Engineer: What is the target?

Analyst: It is GatD, the glutamine-hydrolyzing subunit of lipid II isoglutaminyl synthase, from Candidatus Colimorpha enterica, possibly just one domain of it. The site is mostly loops, bordered by strands and helices.

Engineer: Here is the target sequence: MEFRILHLYYDIMNLYGEYGNVSALERYLRMQGAEVMTDRLTVGDAPDFCSYDLVYTGSGTERKQLFVLEDIKRHTESIKNALESGVIFLATGNSFELFGKSVTSADGAVHEGLSLFDFTVSLGEKRILGDVIYRSGINEKPFVGFINRASEIYGVKHPLFTVVHGIGNSERDKSEGICEGSFYGTHLTGPCIVKNPHMAEYFVRLLTSRRSADYSPIRFGNEEKAYRTTLEALTDRFEGKQK

And this is the starting nanobody: QVQLQESGGGLVMTGGSLRLSCAVSGRTENLHTMAWFRQAPGKEREFVSGMLLIIGSTYSADSVKDRFTISRDKTKNTVYLQMNSLKPEDTAVYYCAASEGLYPEGRYDPENYDYWGQGTQVTVSS

The predicted pose of the binder on its target:
Amino acid sequence: MEFRILHLYYDIMNLYGEYGNVSALERYLRMQGAEVMTDRLTVGDAPDFCSYDLVYTGSGTERKQLFVLEDIKRHTESIKNALESGVIFLATGNSFELFGKSVTSADGAVHEGLSLFDFTVSLGEKRILGDVIYRSGINEKPFVGFINRASEIYGVKHPLFTVVHGIGNSERDKSEGICEGSFYGTHLTGPCIVKNPHMAEYFVRLLTSRRSADYSPIRFGNEEKAYRTTLEALTDRFEGKQK
Amino acid sequence: QVQLQESGGGLVMTGGSLRLSCAVSGRTENLHTMAWFRQAPGKEREFVSGMLLIIGSTYSADSVKDRFTISRDKTKNTVYLQMNSLKPEDTAVYYCAASEGLYPEGRYDPENYDYWGQGTQVTVSS
């Protein structure tokens, strides 16, 4: 059994070591006894999106994000067809913003997105930073990570996460990310798949289920210990401040 | 669109069993979650049992956890609720619901479900 992954804009949208998300998925899929082929394509390439099991995009600077937007818009119809046929998309960081209706720059310029989803994005002048603890319907365990973005996101109908502590899609929003059909987007910066073993497990199960293949439970060793250490430290910081 | 049709309700004696069915049709590829809710006379609609469709994870309200089981037949595109050891307090209209979202704590909230069936009556008599 062979899984095909596309790491799109692997060179431009890789700001926080986000190739680690792809590497982790490759490793865990190979532990299922599968072969994994990962293509690295970028600006100017013509991906056959429907031929992949999963398409991954990471984060970049806002300038690089807008540069990539001009290229990815050429693929709107083929991406739409891939989503409709059940190809899984995982977009982390500001790359998920490209799939909405628009990105409005801090100077007020409006850039059309792919318009595959109804949300809109507003870039501000100040960065929004902080540790977070989320929950999601994909697993009962909390999710940990860090937000580092320049954007507020509005109008997401089906968020991926609920905010337990920290930052949502916009000020006062208690939800984060997006999950619609086979599209998954989040601003969790750094390799969220690595930091949250149960997130890796979900995507491996999603991929094996897509192929009607058997799933073998993943044993997480150091990854689980690292997750628990981080969760305990963040919980102490957030709840100690709450008294 | 997605259409849901419940069946299998009826009258049953205390301690008995009943199996509800929810036939699912339309554009089912975008559904992430399905659940059963119930509404007893004079009460609000409450969560009973649900399932993450793609990976098959299930979850149930504490009051039914040991007695009710949700399951799915992918080939018939049907979700079931097996109800065992029925009690008079299980008397309600049972609704099948579906969502395109993956709501964590909100999975128990009827407002997070996009599609609803018309319901099927379950009456548990002494």

Analyst: Numbering runs sequentially along each chain, with no antibody scheme. Every structure and binding effect here is computed, and none is measured. Each mutant is compared with the template, the best design so far.

Engineer: What does I55V do in the nanobody's CDR2?

Analyst: It is predicted to be harmless. Like isoleucine, valine rests against target Y202 and R205 and keeps the backbone hydrogen bond to R205, so the extra carbon seems dispensable. The template stays.

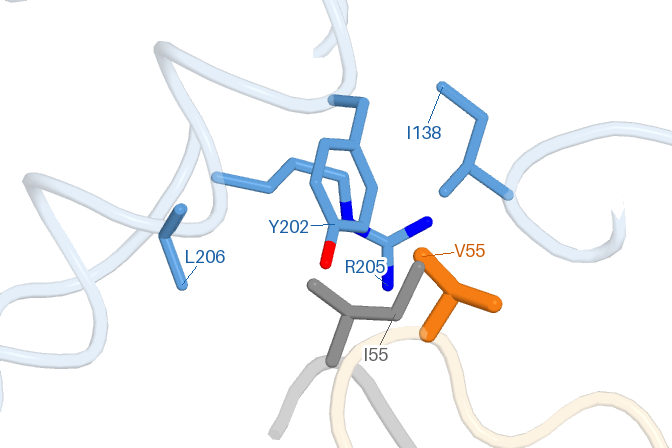
I55V near target I138, Y202, R205 and L206, with the old side chain gray, the new one orange and target residues blue. Each close-up shows one of several predicted models, with close polar atoms joined by dashes; a bond that most other predictions lack is treated as absent in the text.

Engineer: And D114H, in CDR3?

Analyst: This is also predicted to be harmless, and is not kept. The aspartate only grazes target H158, and histidine finds no lasting partner, so little is at stake in this template.

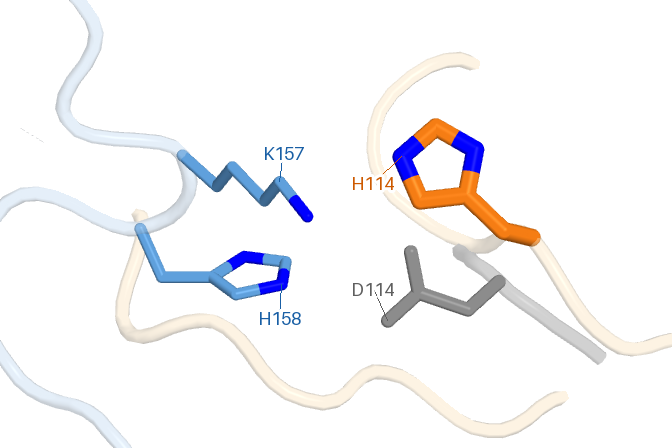
D114H beside target K157 and H158.

Engineer: What about L102W, in the same loop?

Analyst: The change is predicted to be very harmful. Leucine nestles against target G137, I138 and C179, whereas the tryptophan mutant cannot be placed reliably. Its double ring is probably too bulky there, and leucine stays.

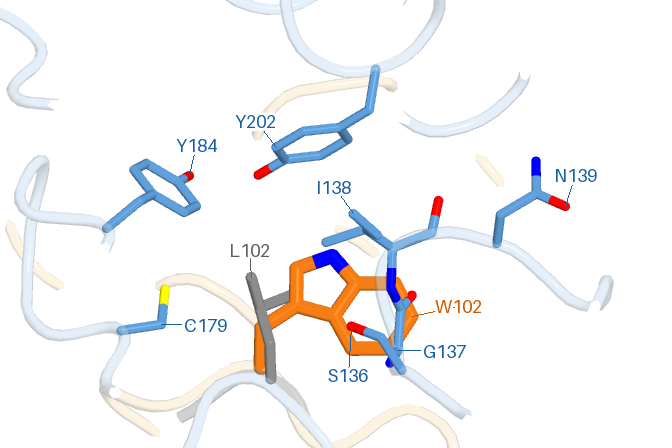
L102W laid onto the earlier design's pose, among target G137, I138, C179 and Y202.

Engineer: How do E100Y, G101F and E105F fare together in CDR3?

Analyst: They are predicted to be strongly harmful and are dropped. In the template, E100 touches target H158, G101 brushes H158 and C179, and E105 forms a salt bridge with R135. The mutant has no dependable binding position. Crowding or the lost charge pair could be responsible, but no single change can be blamed.

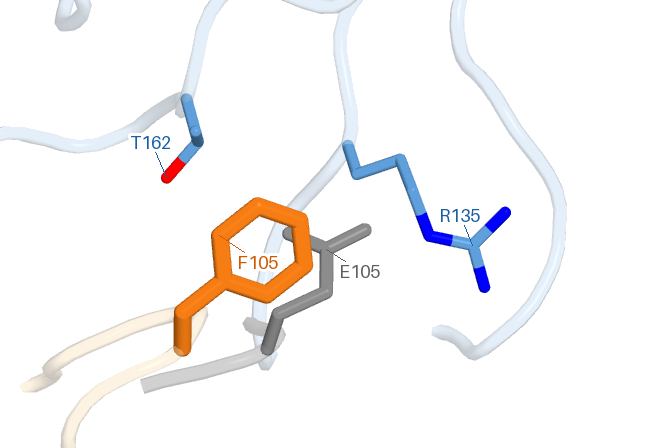
E105F with target R135 and T162.

Engineer: What happens with S57Q in CDR2?

Analyst: It is predicted to be harmless. Serine makes no sustained contact, and the longer glutamine only just reaches target E140 and R205. The template is unchanged.

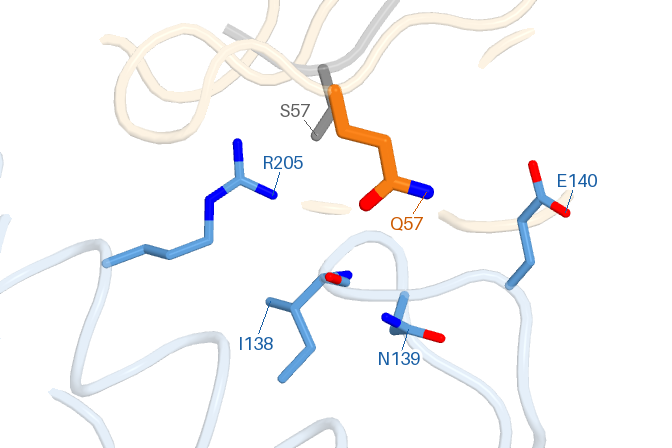
S57Q near target E140 and R205.

Engineer: And P104Y in CDR3?

Analyst: That is predicted to be helpful. Proline lies against target R135, S136 and G137, while tyrosine keeps R135 and S136 and trades G137 for E140. A broad ring with a polar tip may suit this polar stretch. This mutant becomes the template.

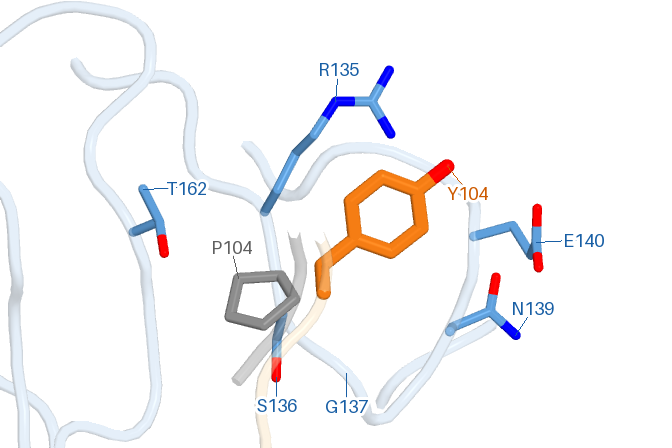
P104Y alongside target R135, S136, G137 and E140.

Engineer: What does R27N do in CDR1?

Analyst: The swap is predicted to be harmless. Arginine only skims target E84, so little seems lost when the shorter, neutral asparagine falls out of reach. R27 stays.

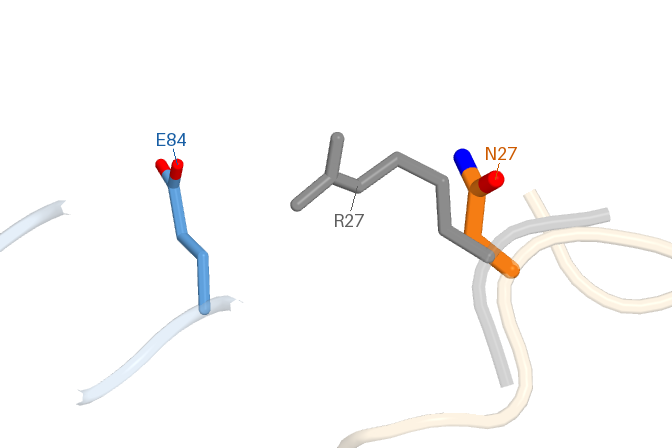
R27N with target E84.

Engineer: How about E100L in CDR3?

Analyst: It is predicted to be very helpful. Glutamate sits against target H158, but leucine lies against E180, and its backbone hydrogen-bonds to that of G181. Removing a negative charge near E180 plausibly lets the loop settle.

The nanobody's R27 also gains contact with target E84, and N30 hydrogen-bonds to the backbone of L83. Meanwhile, I55 loses its hydrogen bond to R205, and Y104 leaves R135 and E140. This is the new template.

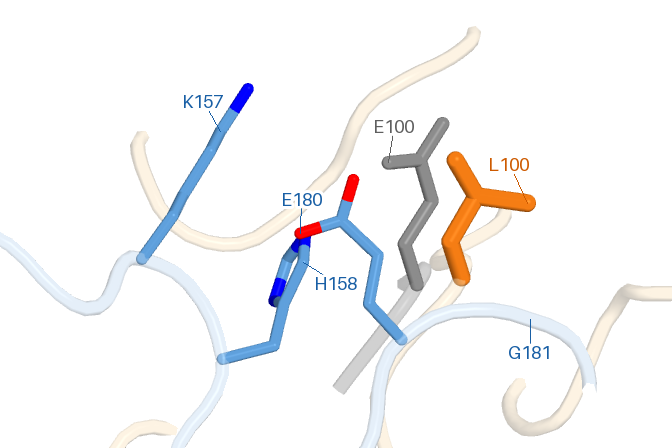
E100L among target K157, H158, E180 and G181.

Engineer: And L102I?

Analyst: Isoleucine is predicted to be harmless there. It keeps leucine's contacts with target I138 and C179 and adds G137, as suits a greasy side chain of the same size. The template keeps leucine.

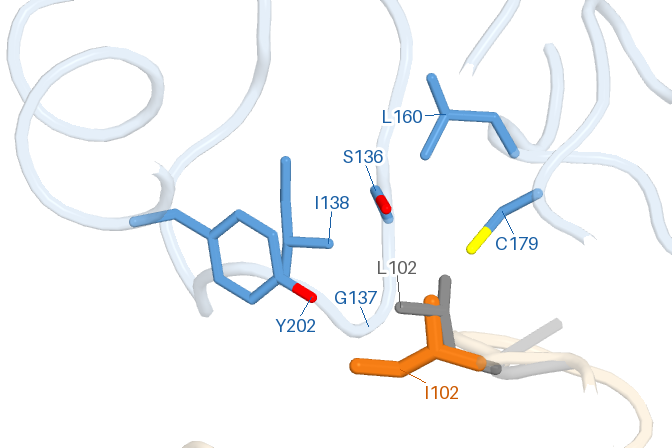
L102I near target G137, I138 and C179.

Engineer: What comes of E29Q and N30L in CDR1, with I54L in CDR2?

Analyst: Together they are predicted to be helpful, and all carry forward. Position 29 still only brushes target E84, S85 and G86, but sheds a negative charge near E84. Position 30 gives up its hydrogen bond to L83 and lies against E84 as well as G181. Position 54 stays on the hydrophobic Y202 and L206. Less repulsion or closer packing might explain the gain, though the contributions cannot be separated.

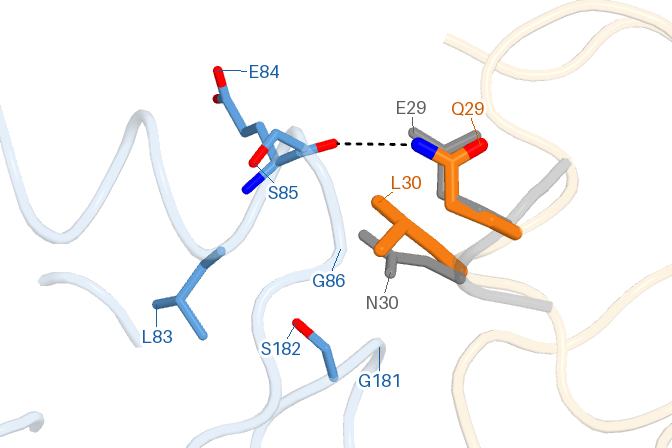
N30L and E29Q near target L83, E84, S85, G86 and G181.

Engineer: What about L100R?

Analyst: It is predicted to be harmless, and leucine stays. Arginine retains the backbone hydrogen bond to target G181 and adds a salt bridge with E180, but loses leucine's packing against G181. The shared backbone bond may matter more than an opposite charge.

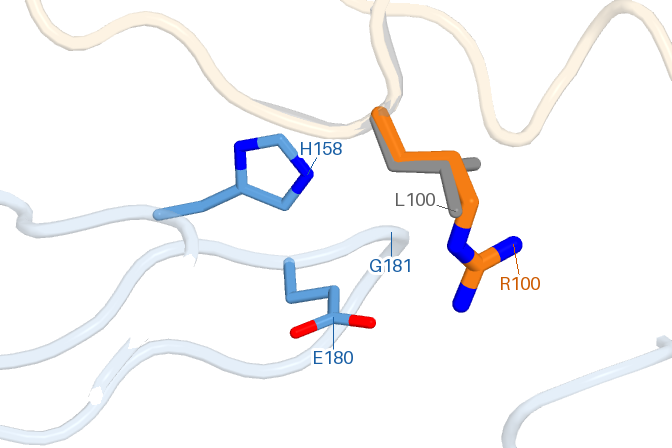
L100R with target H158, E180 and G181.

Engineer: And R27K, H32F and L100S, across CDR1 and CDR3?

Analyst: This set is predicted to be severely harmful and is discarded. K27 lacks the salt bridge that R27 now makes with target E84. F32 touches C179 and Y184 but cannot supply histidine's hydrogen bond to the G181 backbone. S100 loses E180 and its backbone bond to G181, merely grazing H158 and C179, and the nanobody shifts position. Losing the hold on G181 is a plausible cause, but no change is isolated.

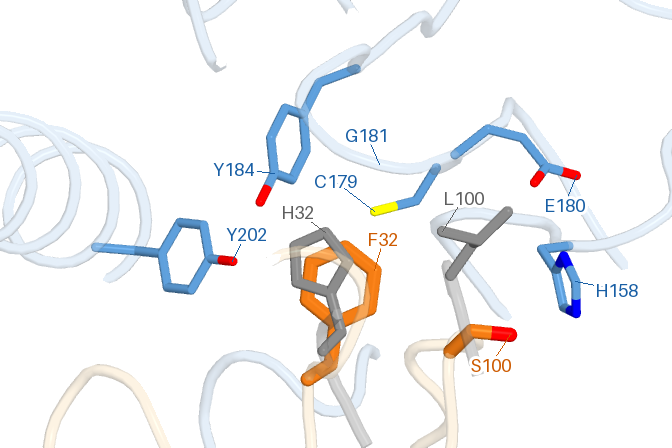
H32F and L100S around target C179, E180, G181 and Y184.

Engineer: What does L102Y do?

Analyst: Tyrosine is predicted to be harmful, so it is not kept. It adds target G137 and Y202 to leucine's I138 and C179, but the neighboring Y103 loses target F161. As with tryptophan, the ring may be too large for the loop to sit well.

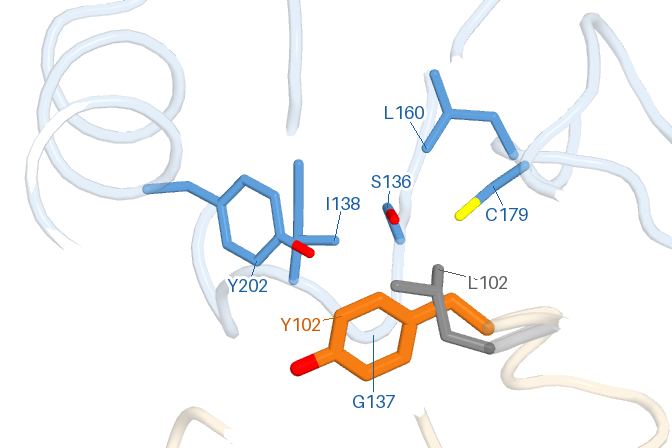
L102Y among target G137, I138, C179 and Y202.

Engineer: How about L52M in CDR2, with L102V and Y103V?

Analyst: The combination is predicted to be harmless, and the template stands. M52 keeps leucine's contact with target G137, and V102 adds L160 to I138 and C179. V103 loses tyrosine's contacts with P159, F161, T162 and S175. Gains elsewhere, including H32 against target Y184, may compensate, but the contacts do not clearly explain the result.

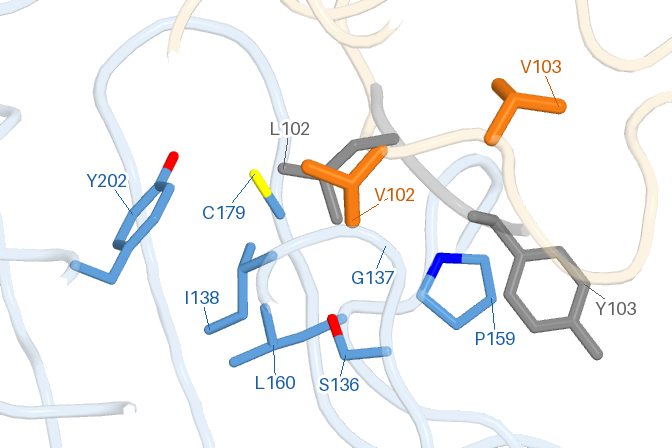
L102V and Y103V near target I138, P159, L160 and C179.

Engineer: Which design is best overall?

Analyst: The one carrying E29Q, N30L, I54L, E100L and P104Y, which is predicted to bind far better than the start: QVQLQESGGGLVMTGGSLRLSCAVSGRTQLLHTMAWFRQAPGKEREFVSGMLLLIGSTYSADSVKDRFTISRDKTKNTVYLQMNSLKPEDTAVYYCAASLGLYYEGRYDPENYDYWGQGTQVTVSS

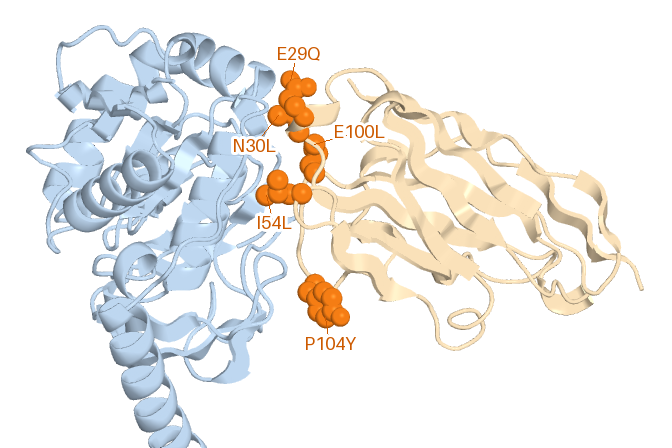
The final complex, with the target pale blue, the binder pale orange and side chains that differ from the start as orange spheres.

Engineer: So what does this target want from a binder?

Analyst: The predictions favor a hold on target C179, E180 and G181, with backbone-directed hydrogen bonds from binder H32 and position 100, where leucine or arginine serves. They favor a modest aliphatic side chain at 102, against target I138 and C179. Tyrosine is preferred to proline at 104, although its early contacts do not all persist.

Around this center, binder L30 meets target E84 and G181, L54 and I55 cover Y202, L206 and I138, and R27 and D114 pair with E84 and K157. Y103 spans the region around target F161, though it may be replaceable. The predictions argue against glutamate at 100, aromatic rings at 102, loading CDR3 with several new rings at once, and giving up the hydrogen bonds to G181 together.